Fitting an antibody to a Dabb family protein

The surface we are looking at belongs to a bacterial Dabb family protein. It combines an exposed loop with neighbouring stretches of helix, and it presents both acidic and basic side chains. The binder covering it is an antibody Fv, numbered sequentially along each chain.

Target sequence: MVYHIVMWNFLDSMTEEEKKSAGSRIKEELMAVKEQVKGAISIEVILSPLSSSNMEMALMSSFENEKALKQYQEHPAHLKAADYIRKVTCSRACMDYEI

Starting antibody: VH: EVQLLESGGGLVQPGGSLRLSCAASGFTDDDSFMAWVRQAPGKGLEWVSRINVPVDFTHYADSVKGRFTISRDNSKNTLYLQMNSLRAEDTAVYYCAGEVRNPQGPDGRLSGNALDHWGQGTLVTVSS VL: DIQMTQSPSSLSASVGDRVTITCRASQSTKNHLAWYQQKPGKAPKLLIYKASFLQTGVPSRFSGSGSGTEFSLTISGLQPDDFATYYCQQGEKGLYTFGQGTKVEIK

A model of the two together, with the target as the first chain:
């Protein structure tokens, strides 16, 4: 099983209302891709971090294998979502691992 | 070579309307924060309106709420300010300004809402 | 609303002088403060963003400091090109508020 963890901050020029709107759209778009990719097991977008966090948004996902993760990442709908995410976020961190 | 160019200013009577345009070149405004800032003759700078283009979210100064509308045309890389119910105190030079990606900033883009690109301004005169 | 107060409103100085302009906010702006230079008939030009970061192409004689509610712009070794009006601007919470301006004139 392959896990794909990504974290971001929103741009510091964004208001709280803008962050909430952008986060909701990102969650909707990433969740929609799951239904189109065979081997995607779980996809969660975290938008309400606790106050101890230094990151504002996270993707917590799992896939049957690396091939399924690659198919998810290369899906046209995911590429479109990733392009939007790059426009509104910074400080991207990613960890992929297998158990 | 980012450039912003305002147009649409002129003389208008109180209660009238104008639409200002801001043409962007050297970048697209579909991933930018854009604003209108005005300066009355002999006065300081006053923020008017802001759009977060990717999020499609708009904000207005209290002095213009309900009268002015900021918008953009996705196909033309052009920002607009529709000004209705104009008053004498709206007389000013109107600047289009924005935050464009700055790869030399600490986060490559973030400026804390600083406006790093400005047009040359367009004059709006509201006079009877 | 956050209000920004600059001081002085004007000053006279000579080439080579060190000048300091201050900006006080009515509420904390954290470090979301910018400084602009404006010459007559021209658009403002960004000098400093996030209180202390120098914008690309701005001479190193310009520097900014401060956080929260008190900020300063310093010009070390004033040049003829520096005679202009200077504005501070806060950017906290996505609203823009400018100070009233400080005019720097030749003595």
């Amino acid at each position: 099983m392959v896990y794909h963890i990504v974290m971001w901050n929103f741009l510091d020029s964004m208001t709280e209302e803008e962050k909430k709107s952008a986060g909701s759209r990102i969650k909707e778009e990433l969740m929609a891709v799951k239904e189109q990719v065979k081997g995607a097991i779980s996809i969660e977008v975290i938008l309400s971090p606790l106050s101890s966090s230094n990151m504002e948004m996270a993707l917590m996902s799992s896939f049957e294998n690396e091939k399924a993760l690659k198919q998810y990442q290369e899906h046209p709908a995911h590429l479109k979502a990733a392009d939007y995410i790059r426009k509104v976020t910074c400080s991207r961190a990613c960890m992929d691992y297998e158990i | 070579e980012v450039q912003l160019l305002e147009s649409g200013g002129g003389l208008v009577q109180p209660g009238g309307s104008l639409r200002l345009s801001c043409a962007a070149s050297g970048f697209t405004d579909d991933d930018s924060f854009m604003a209108w800032v005005r300066q009355a003759p002999g006065k300081g700078l006053e923020w008017v309106s802001r759009i977060n283009v990717p999020v499609d979210f708009t904000h207005y100064a209290d002095s213009v709420k309900g009268r002015f509308t900021i918008s953009r045309d996705n196909s033309k890389n052009t920002l607009y300010l529709q000004m209705n119910s104009l008053r004498a105190e709206d007389t000013a030079v109107y600047y289009c300004a924005g935050e464009v990606r700055n790869p030399q900033g600490p986060d490559g883009r973030l400026s804390g809402n600083a406006l790093d690109h400005w047009g040359q301004g367009t004059l709006v005169t509201v006079s009877s | 609303d956050i209000q920004m107060t600059q001081s002085p409103s004007s000053l006279s100085a000579s080439v080579g002088d060190r000048v300091t302009i201050t900006c006080r906010a009515s509420q904390s702006t954290k470090n979301h403060l910018a400084w602009y230079q404006q010459k007559p008939g021209k658009a403002p030009k960004l000098l400093i963003y996030k209180a202390s970061f120098l914008q690309t192409g701005v001479p190193s004689r310009f520097s900014g400091s401060g956080s929260g509610t008190e900020f300063s712009l310093t010009i070390s070794g004033l040049q003829p090109d520096d005679f202009a009006t200077y504005y501070c601007q806060q950017g906290e919470k996505g609203l823009y508020t400018f100070g009233q301006g400080t005019k720097v004139e030749i003595k």

At the outset, the target's loop from Leu11 to Thr15 meets heavy-chain Phe33, CDR-H3 and part of the light chain. CDR-H2 lies along the target helix carrying Glu17, Glu18 and Ser21, and heavy-chain Asp30 forms a salt bridge with target Lys87. All structures and outcomes here come from computation, with no experimental measurement. We compare each candidate with the reference, meaning the best design so far.

1. For heavy-chain F33M + V55K + R101Y + N113D, the predicted binding outcome against the reference is a large loss. No reliable pose emerges, so we can only ask what was given up. Heavy-chain Phe33 rested on target Ser13 and Met14, and heavy-chain Asn113 hydrogen-bonded to that serine's backbone, while the other replaced residues had little contact. Disturbing the hold on the loop is a plausible cause.

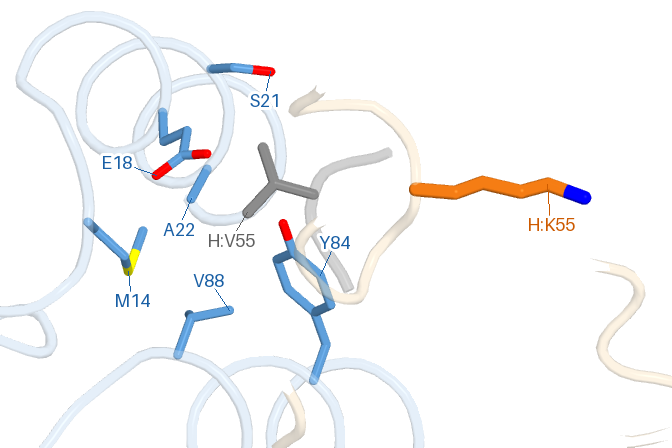
Heavy-chain V55K, laid onto the earlier pose near target Glu18, Ser21 and Val88, with the old side chain gray, the new one orange and target residues blue. In every panel, a dashed line is a polar contact in that particular model; the discussion ignores those that don't recur across predictions.

2. Following heavy-chain F33H + N113Q, predicted binding is sharply reduced. These look like mild changes, yet the antibody cannot be placed with confidence. Histidine is smaller and more polar than phenylalanine, and glutamine holds its amide farther out than asparagine. Either could spoil the fit around target Ser13.

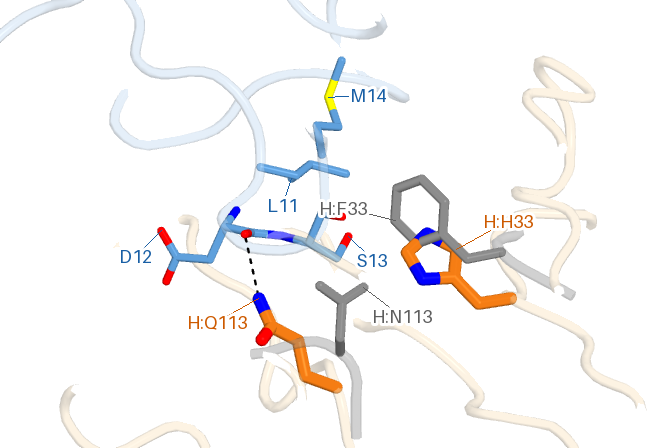
Heavy-chain F33H and N113Q beside target Asp12, Ser13 and Met14.

3. Here is the call for heavy-chain F57I + light-chain H32W: predicted binding is up, and this becomes the reference. In CDR-H2, isoleucine keeps the packing on target Glu17 and Glu18 but lets go of Ser21. In CDR-L1, tryptophan lies against target Asp12 as histidine did, perhaps helped by its broader ring. Elsewhere, heavy-chain Leu110 leaves target Leu11, and heavy-chain Asn113 loses its bond to the backbone of target Ser13. The contacts do not readily explain the gain.

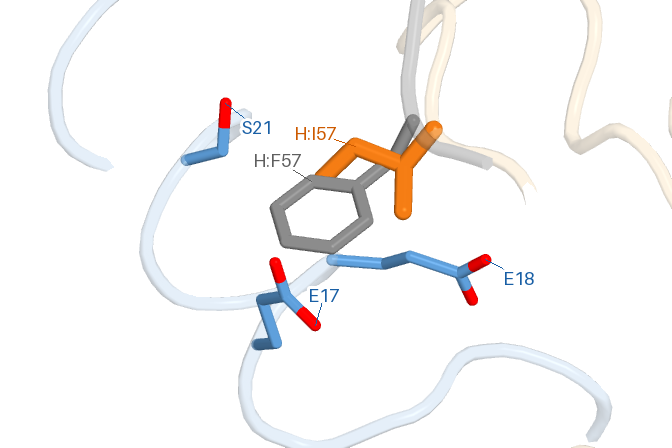
Heavy-chain F57I with target Glu17, Glu18 and Ser21.

4. Given heavy-chain R50H, we expect binding to fall far short of the reference. This lone change leaves no dependable pose. The CDR-H2 arginine tied the target's loop and helix together, hydrogen-bonding to the Ser13 backbone and forming a salt bridge with Glu18. Histidine, shorter and mostly uncharged, probably cannot do both jobs.

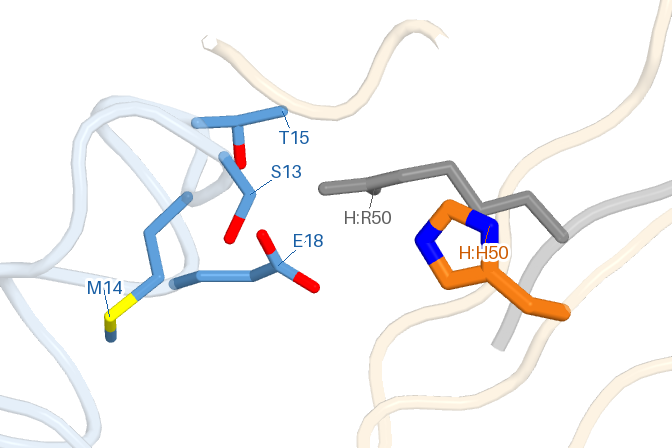
Heavy-chain R50H with target Ser13, Met14, Thr15 and Glu18.

5. With heavy-chain S32V + F33T + Q104G + D107N, the modelled complex shows severely impaired binding. Its arrangement is uncertain. Of the residues replaced, only heavy-chain Phe33 had substantial contact, and a small threonine is unlikely to cover target Ser13 and Met14 as the ring did. The accompanying changes may also alter loop shape.

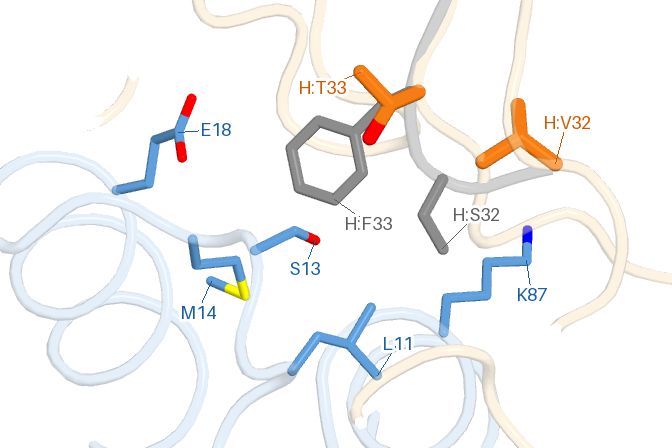
Heavy-chain S32V and F33T, laid onto the earlier pose near target Leu11, Ser13, Met14 and Lys87.

6. For heavy-chain L110R, the predicted change in binding is essentially none, and we keep the reference. This CDR-H3 leucine packed on target Asp12. You might expect arginine to pair with that acid, but it makes no lasting target contact. A nearby opposite charge does not guarantee a salt bridge, and the leucine's packing appears dispensable.

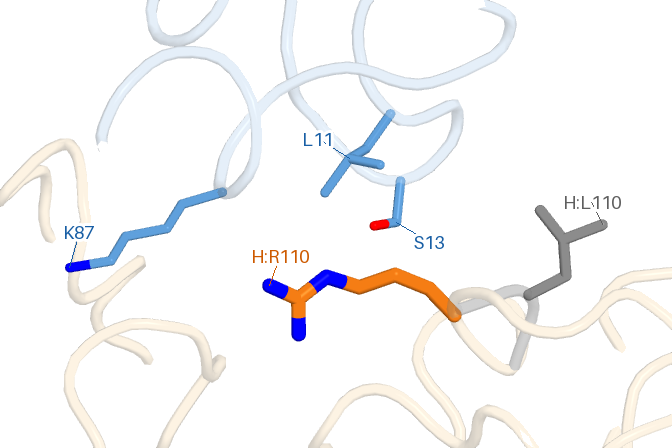
Heavy-chain L110R, with the old binder laid onto the new pose, near target Leu11, Ser13 and Lys87.

7. For heavy-chain D31I + P106S + G108Y + light-chain K50H, the predicted outcome is a gain, and we carry them all forward. None of these heavy-chain positions touches the target steadily, before or after. The CDR-L2 lysine actually gives up a salt bridge to target Asp12, which histidine only grazes. Meanwhile, heavy-chain Arg101 comes to rest on target Arg86 and Lys87, despite the like charges. Exchanging a proline and a glycine may have reshaped CDR-H3, but no single change can take the credit.

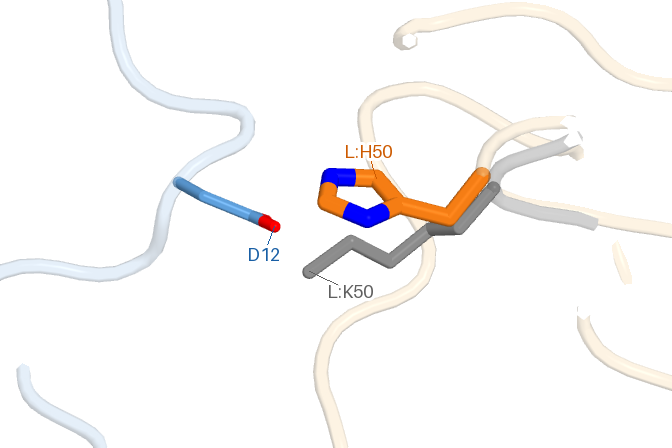
Light-chain K50H beside target Asp12.

8. Following heavy-chain I57F, predicted binding is greatly reduced. Isoleucine packed on target Glu17 and Glu18, and with phenylalanine there is no trustworthy pose. Notice that this restores the starting residue, which originally sat on that same helix. The ring is therefore not unsuitable in itself, but the antibody as it now stands seems to need the smaller, branched side chain.

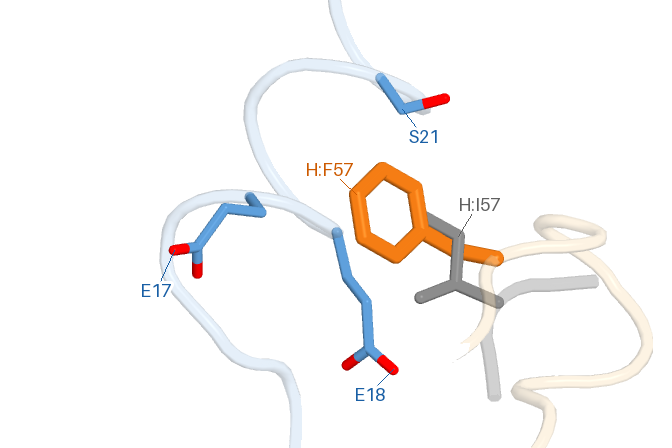
Heavy-chain I57F with target Glu17, Glu18 and Ser21.

9. The call for heavy-chain F33L + V55E + R101G + N113Q is that predicted binding is far down. The model finds no convincing placement. Heavy-chain Val55 packed on target Glu18, so a glutamate there risks repulsion. Glycine removes the side chain lying on target Arg86 and Lys87, and the remaining changes alter the packing on target Ser13. We cannot separate these possible causes.

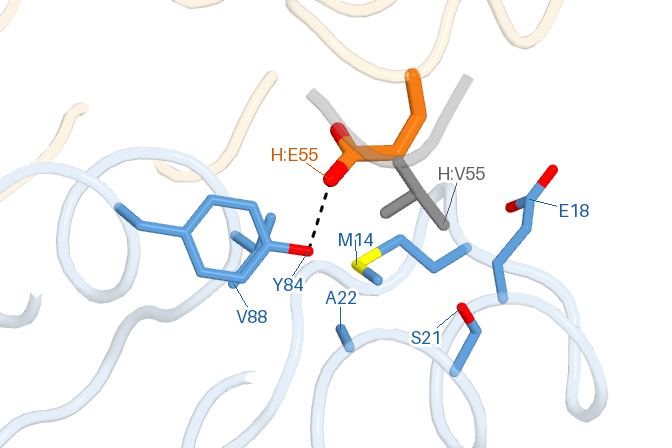
Heavy-chain V55E near target Met14, Glu18, Ser21 and Val88.

10. Given heavy-chain F33G + E99D, the candidate is expected to bind far less well than the reference. We get no reliable pose. Glycine strips away the ring covering target Ser13 and Met14. Heavy-chain Glu99, in CDR-H3, hydrogen-bonded to that serine while lying near the like-charged target Asp12. Aspartate keeps the charge but may be too short to keep the bond.

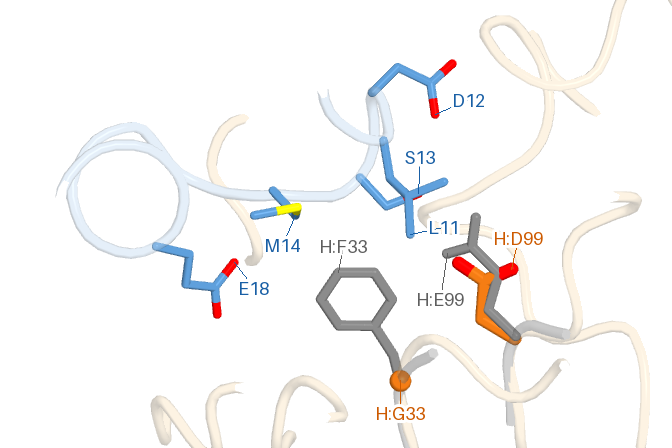
Heavy-chain F33G and E99D, laid onto the earlier pose near target Asp12, Ser13 and Met14.

11. With heavy-chain P54Q + R101W, the modelled complex shows impaired binding. The CDR-H2 glutamine keeps proline's packing on target Lys87 and Val88 and adds a hydrogen bond from its own backbone to target Tyr84. Heavy-chain Val55 also gains contact with target Ser21 and Ala22. Tryptophan, however, stays on target Arg86 without arginine's bond to its backbone, and loses target Lys87. Those losses, or the loss of proline's rigidity, may outweigh the additions.

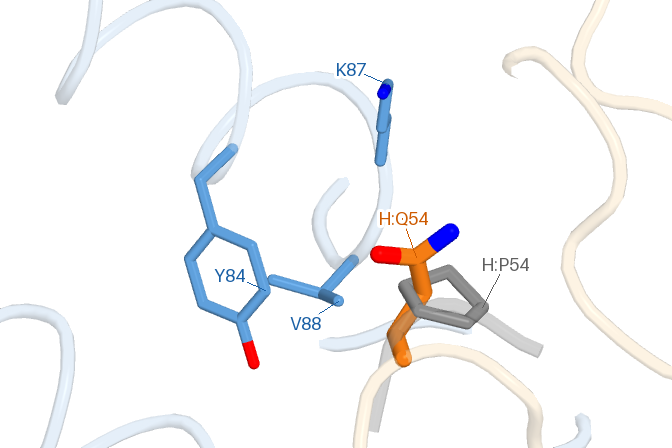
Heavy-chain P54Q with target Tyr84, Lys87 and Val88.

12. For heavy-chain S32R + L110F + N113Q + light-chain W32Y, the predicted change in binding is a decrease. Tyrosine packs on and hydrogen-bonds to target Asp12, which tryptophan was by now only brushing, and heavy-chain Ser111 gains a bond to target Ser13. But the new arginine stays peripheral, the phenylalanine finds no steady partner, and the glutamine hardly reaches the target serine. Heavy-chain Glu99 loses its bond to that serine too, and heavy-chain Phe33 slips off target Met14. A looser hold on the loop may be the cost.

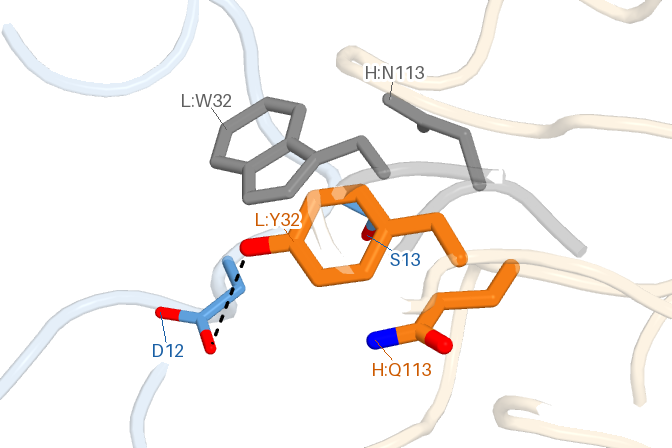
Heavy-chain N113Q and light-chain W32Y with target Asp12 and Ser13.

13. For heavy-chain L110P, the predicted outcome is a gain, giving us a new reference. Proline packs on target Asp12 just as leucine did, and the differences appear around it. Heavy-chain Gln104 now meets target Arg86, heavy-chain Tyr108 meets target Cys90, and heavy-chain Ser111 hydrogen-bonds to target Ser13. Since arginine here made no difference, I would infer that proline helps by restricting the backbone and positioning the rest of CDR-H3.

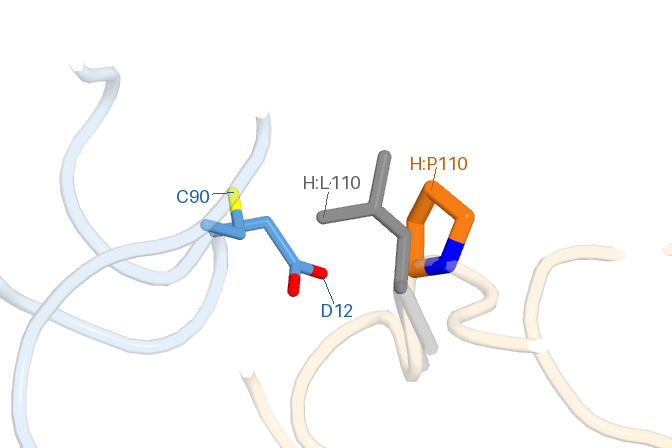
Heavy-chain L110P with target Asp12 and Cys90.

14. Following heavy-chain R50K + N52D + E99G + N113K, predicted binding is drastically reduced. No credible pose remains. Every replaced residue hydrogen-bonded to target Ser13 or Glu18. Lysine preserves arginine's charge without its broad, forked bonding group, and aspartate puts a negative charge where asparagine bonded to the target glutamate. The polar network is probably disrupted at several points.

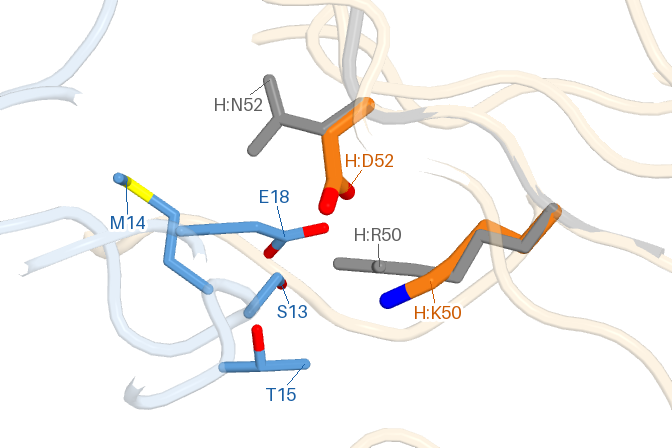
Heavy-chain R50K and N52D, laid onto the earlier pose near target Ser13, Thr15 and Glu18.

15. The call for heavy-chain N52I + R101S + P103I + N113S is that predicted binding is steeply down. The pose is unresolved. Isoleucine cannot reproduce the bond from heavy-chain Asn52 to target Glu18. In the current reference, heavy-chain Arg101 packs on target Leu11 and forms a salt bridge with target Asp12, which serine cannot do. The other changes may further unsettle CDR-H3, so the blame stays unassigned.

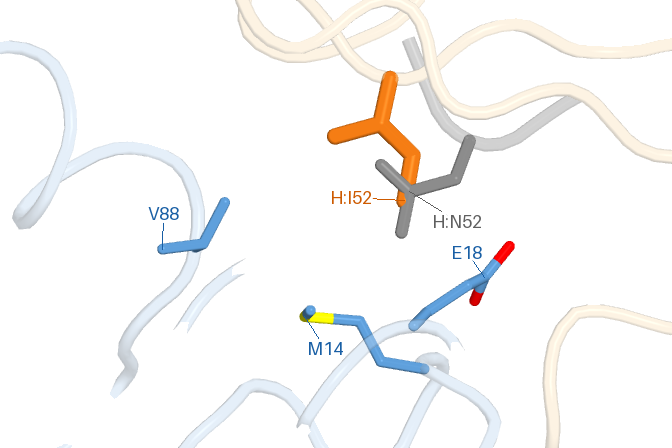
Heavy-chain N52I with target Met14, Glu18 and Val88.

16. Given heavy-chain S32K, we expect binding to fall short of the reference. In CDR-H1, lysine packs on target Leu11, which serine only skimmed, but heavy-chain Gln104 loses target Arg86. Together with the earlier arginine candidate, this suggests that a long, positive side chain here may disturb neighbouring contacts.

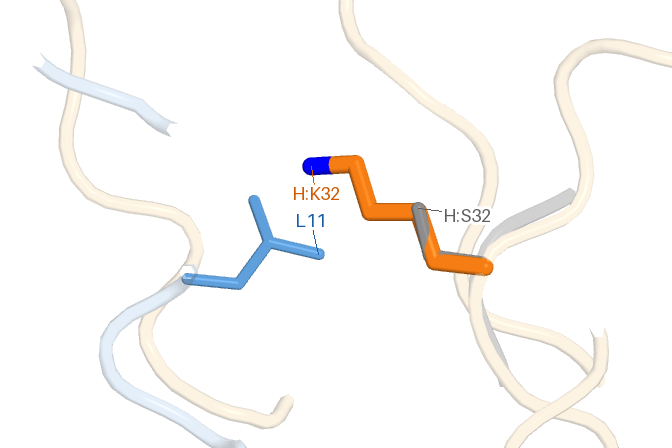
Heavy-chain S32K beside target Leu11.

17. With heavy-chain F33V + Y108I + N113Q + light-chain K93L, the modelled complex shows greatly impaired binding. Valine fails to hold target Ser13 and Met14. Isoleucine loses the tyrosine's packing on target Leu11 and Cys90 and its hydrogen bond to target Asp12. Glutamine still touches target Ser13, but the hydrogen bonds to it from heavy-chain positions 99, 111 and 113 disappear. The light-chain position stays marginal, so the weakened hold on the loop is the likelier explanation.

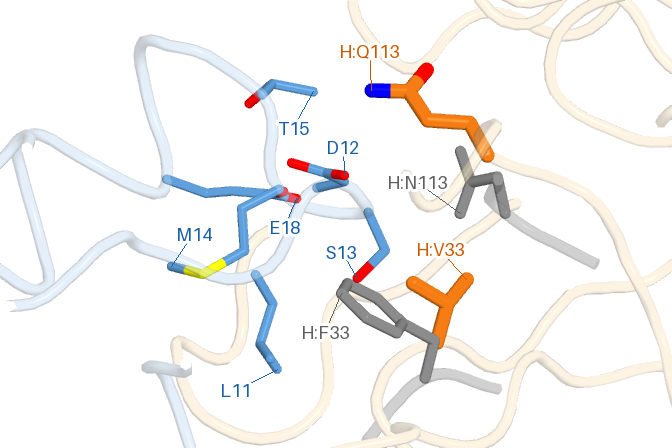
Heavy-chain F33V and N113Q with target Asp12, Ser13 and Met14.

The best design overall is candidate 13, carrying heavy-chain D31I + F57I + P106S + G108Y + L110P and light-chain H32W + K50H. It is predicted to bind far better than the start, with moderate confidence in the modelled interface.

Final antibody: VH: EVQLLESGGGLVQPGGSLRLSCAASGFTDDISFMAWVRQAPGKGLEWVSRINVPVDITHYADSVKGRFTISRDNSKNTLYLQMNSLRAEDTAVYYCAGEVRNPQGSDYRPSGNALDHWGQGTLVTVSS VL: DIQMTQSPSSLSASVGDRVTITCRASQSTKNWLAWYQQKPGKAPKLLIYHASFLQTGVPSRFSGSGSGTEFSLTISGLQPDDFATYYCQQGEKGLYTFGQGTKVEIK

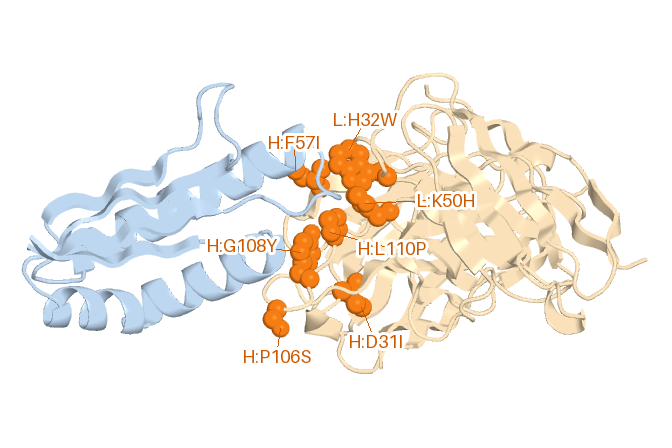
The whole final complex, with the target pale blue, the binder pale orange and side chains that differ from the start as orange spheres.

So what does this target want? The predictions favor a close hold on its Asp12, Ser13 and Met14, together with its Glu18. On the helix side, that means heavy-chain Arg50 spanning loop and helix, a neutral hydrogen-bond donor at heavy-chain Asn52, and compact packing from heavy-chain Pro54, Val55 and, in this setting, Ile57. On the loop, they favor the ring of heavy-chain Phe33 and hydrogen bonds from heavy-chain Glu99, Ser111 and Asn113. Around target Asp12, they favor heavy-chain Arg101 for charge, heavy-chain Tyr108 and light-chain Trp32 for aromatic surface, and heavy-chain Pro110, probably for shape.

The evidence is most direct for heavy-chain positions 32, 50, 57 and 110, which were changed alone. Every candidate replacing heavy-chain Phe33 or Asn113 fares worse, though always with other changes present. The predictions argue against those replacements, against shortening heavy-chain Arg50, against a long basic side chain at heavy-chain position 32, and against gaining an outlying contact at the expense of the hold on target Ser13.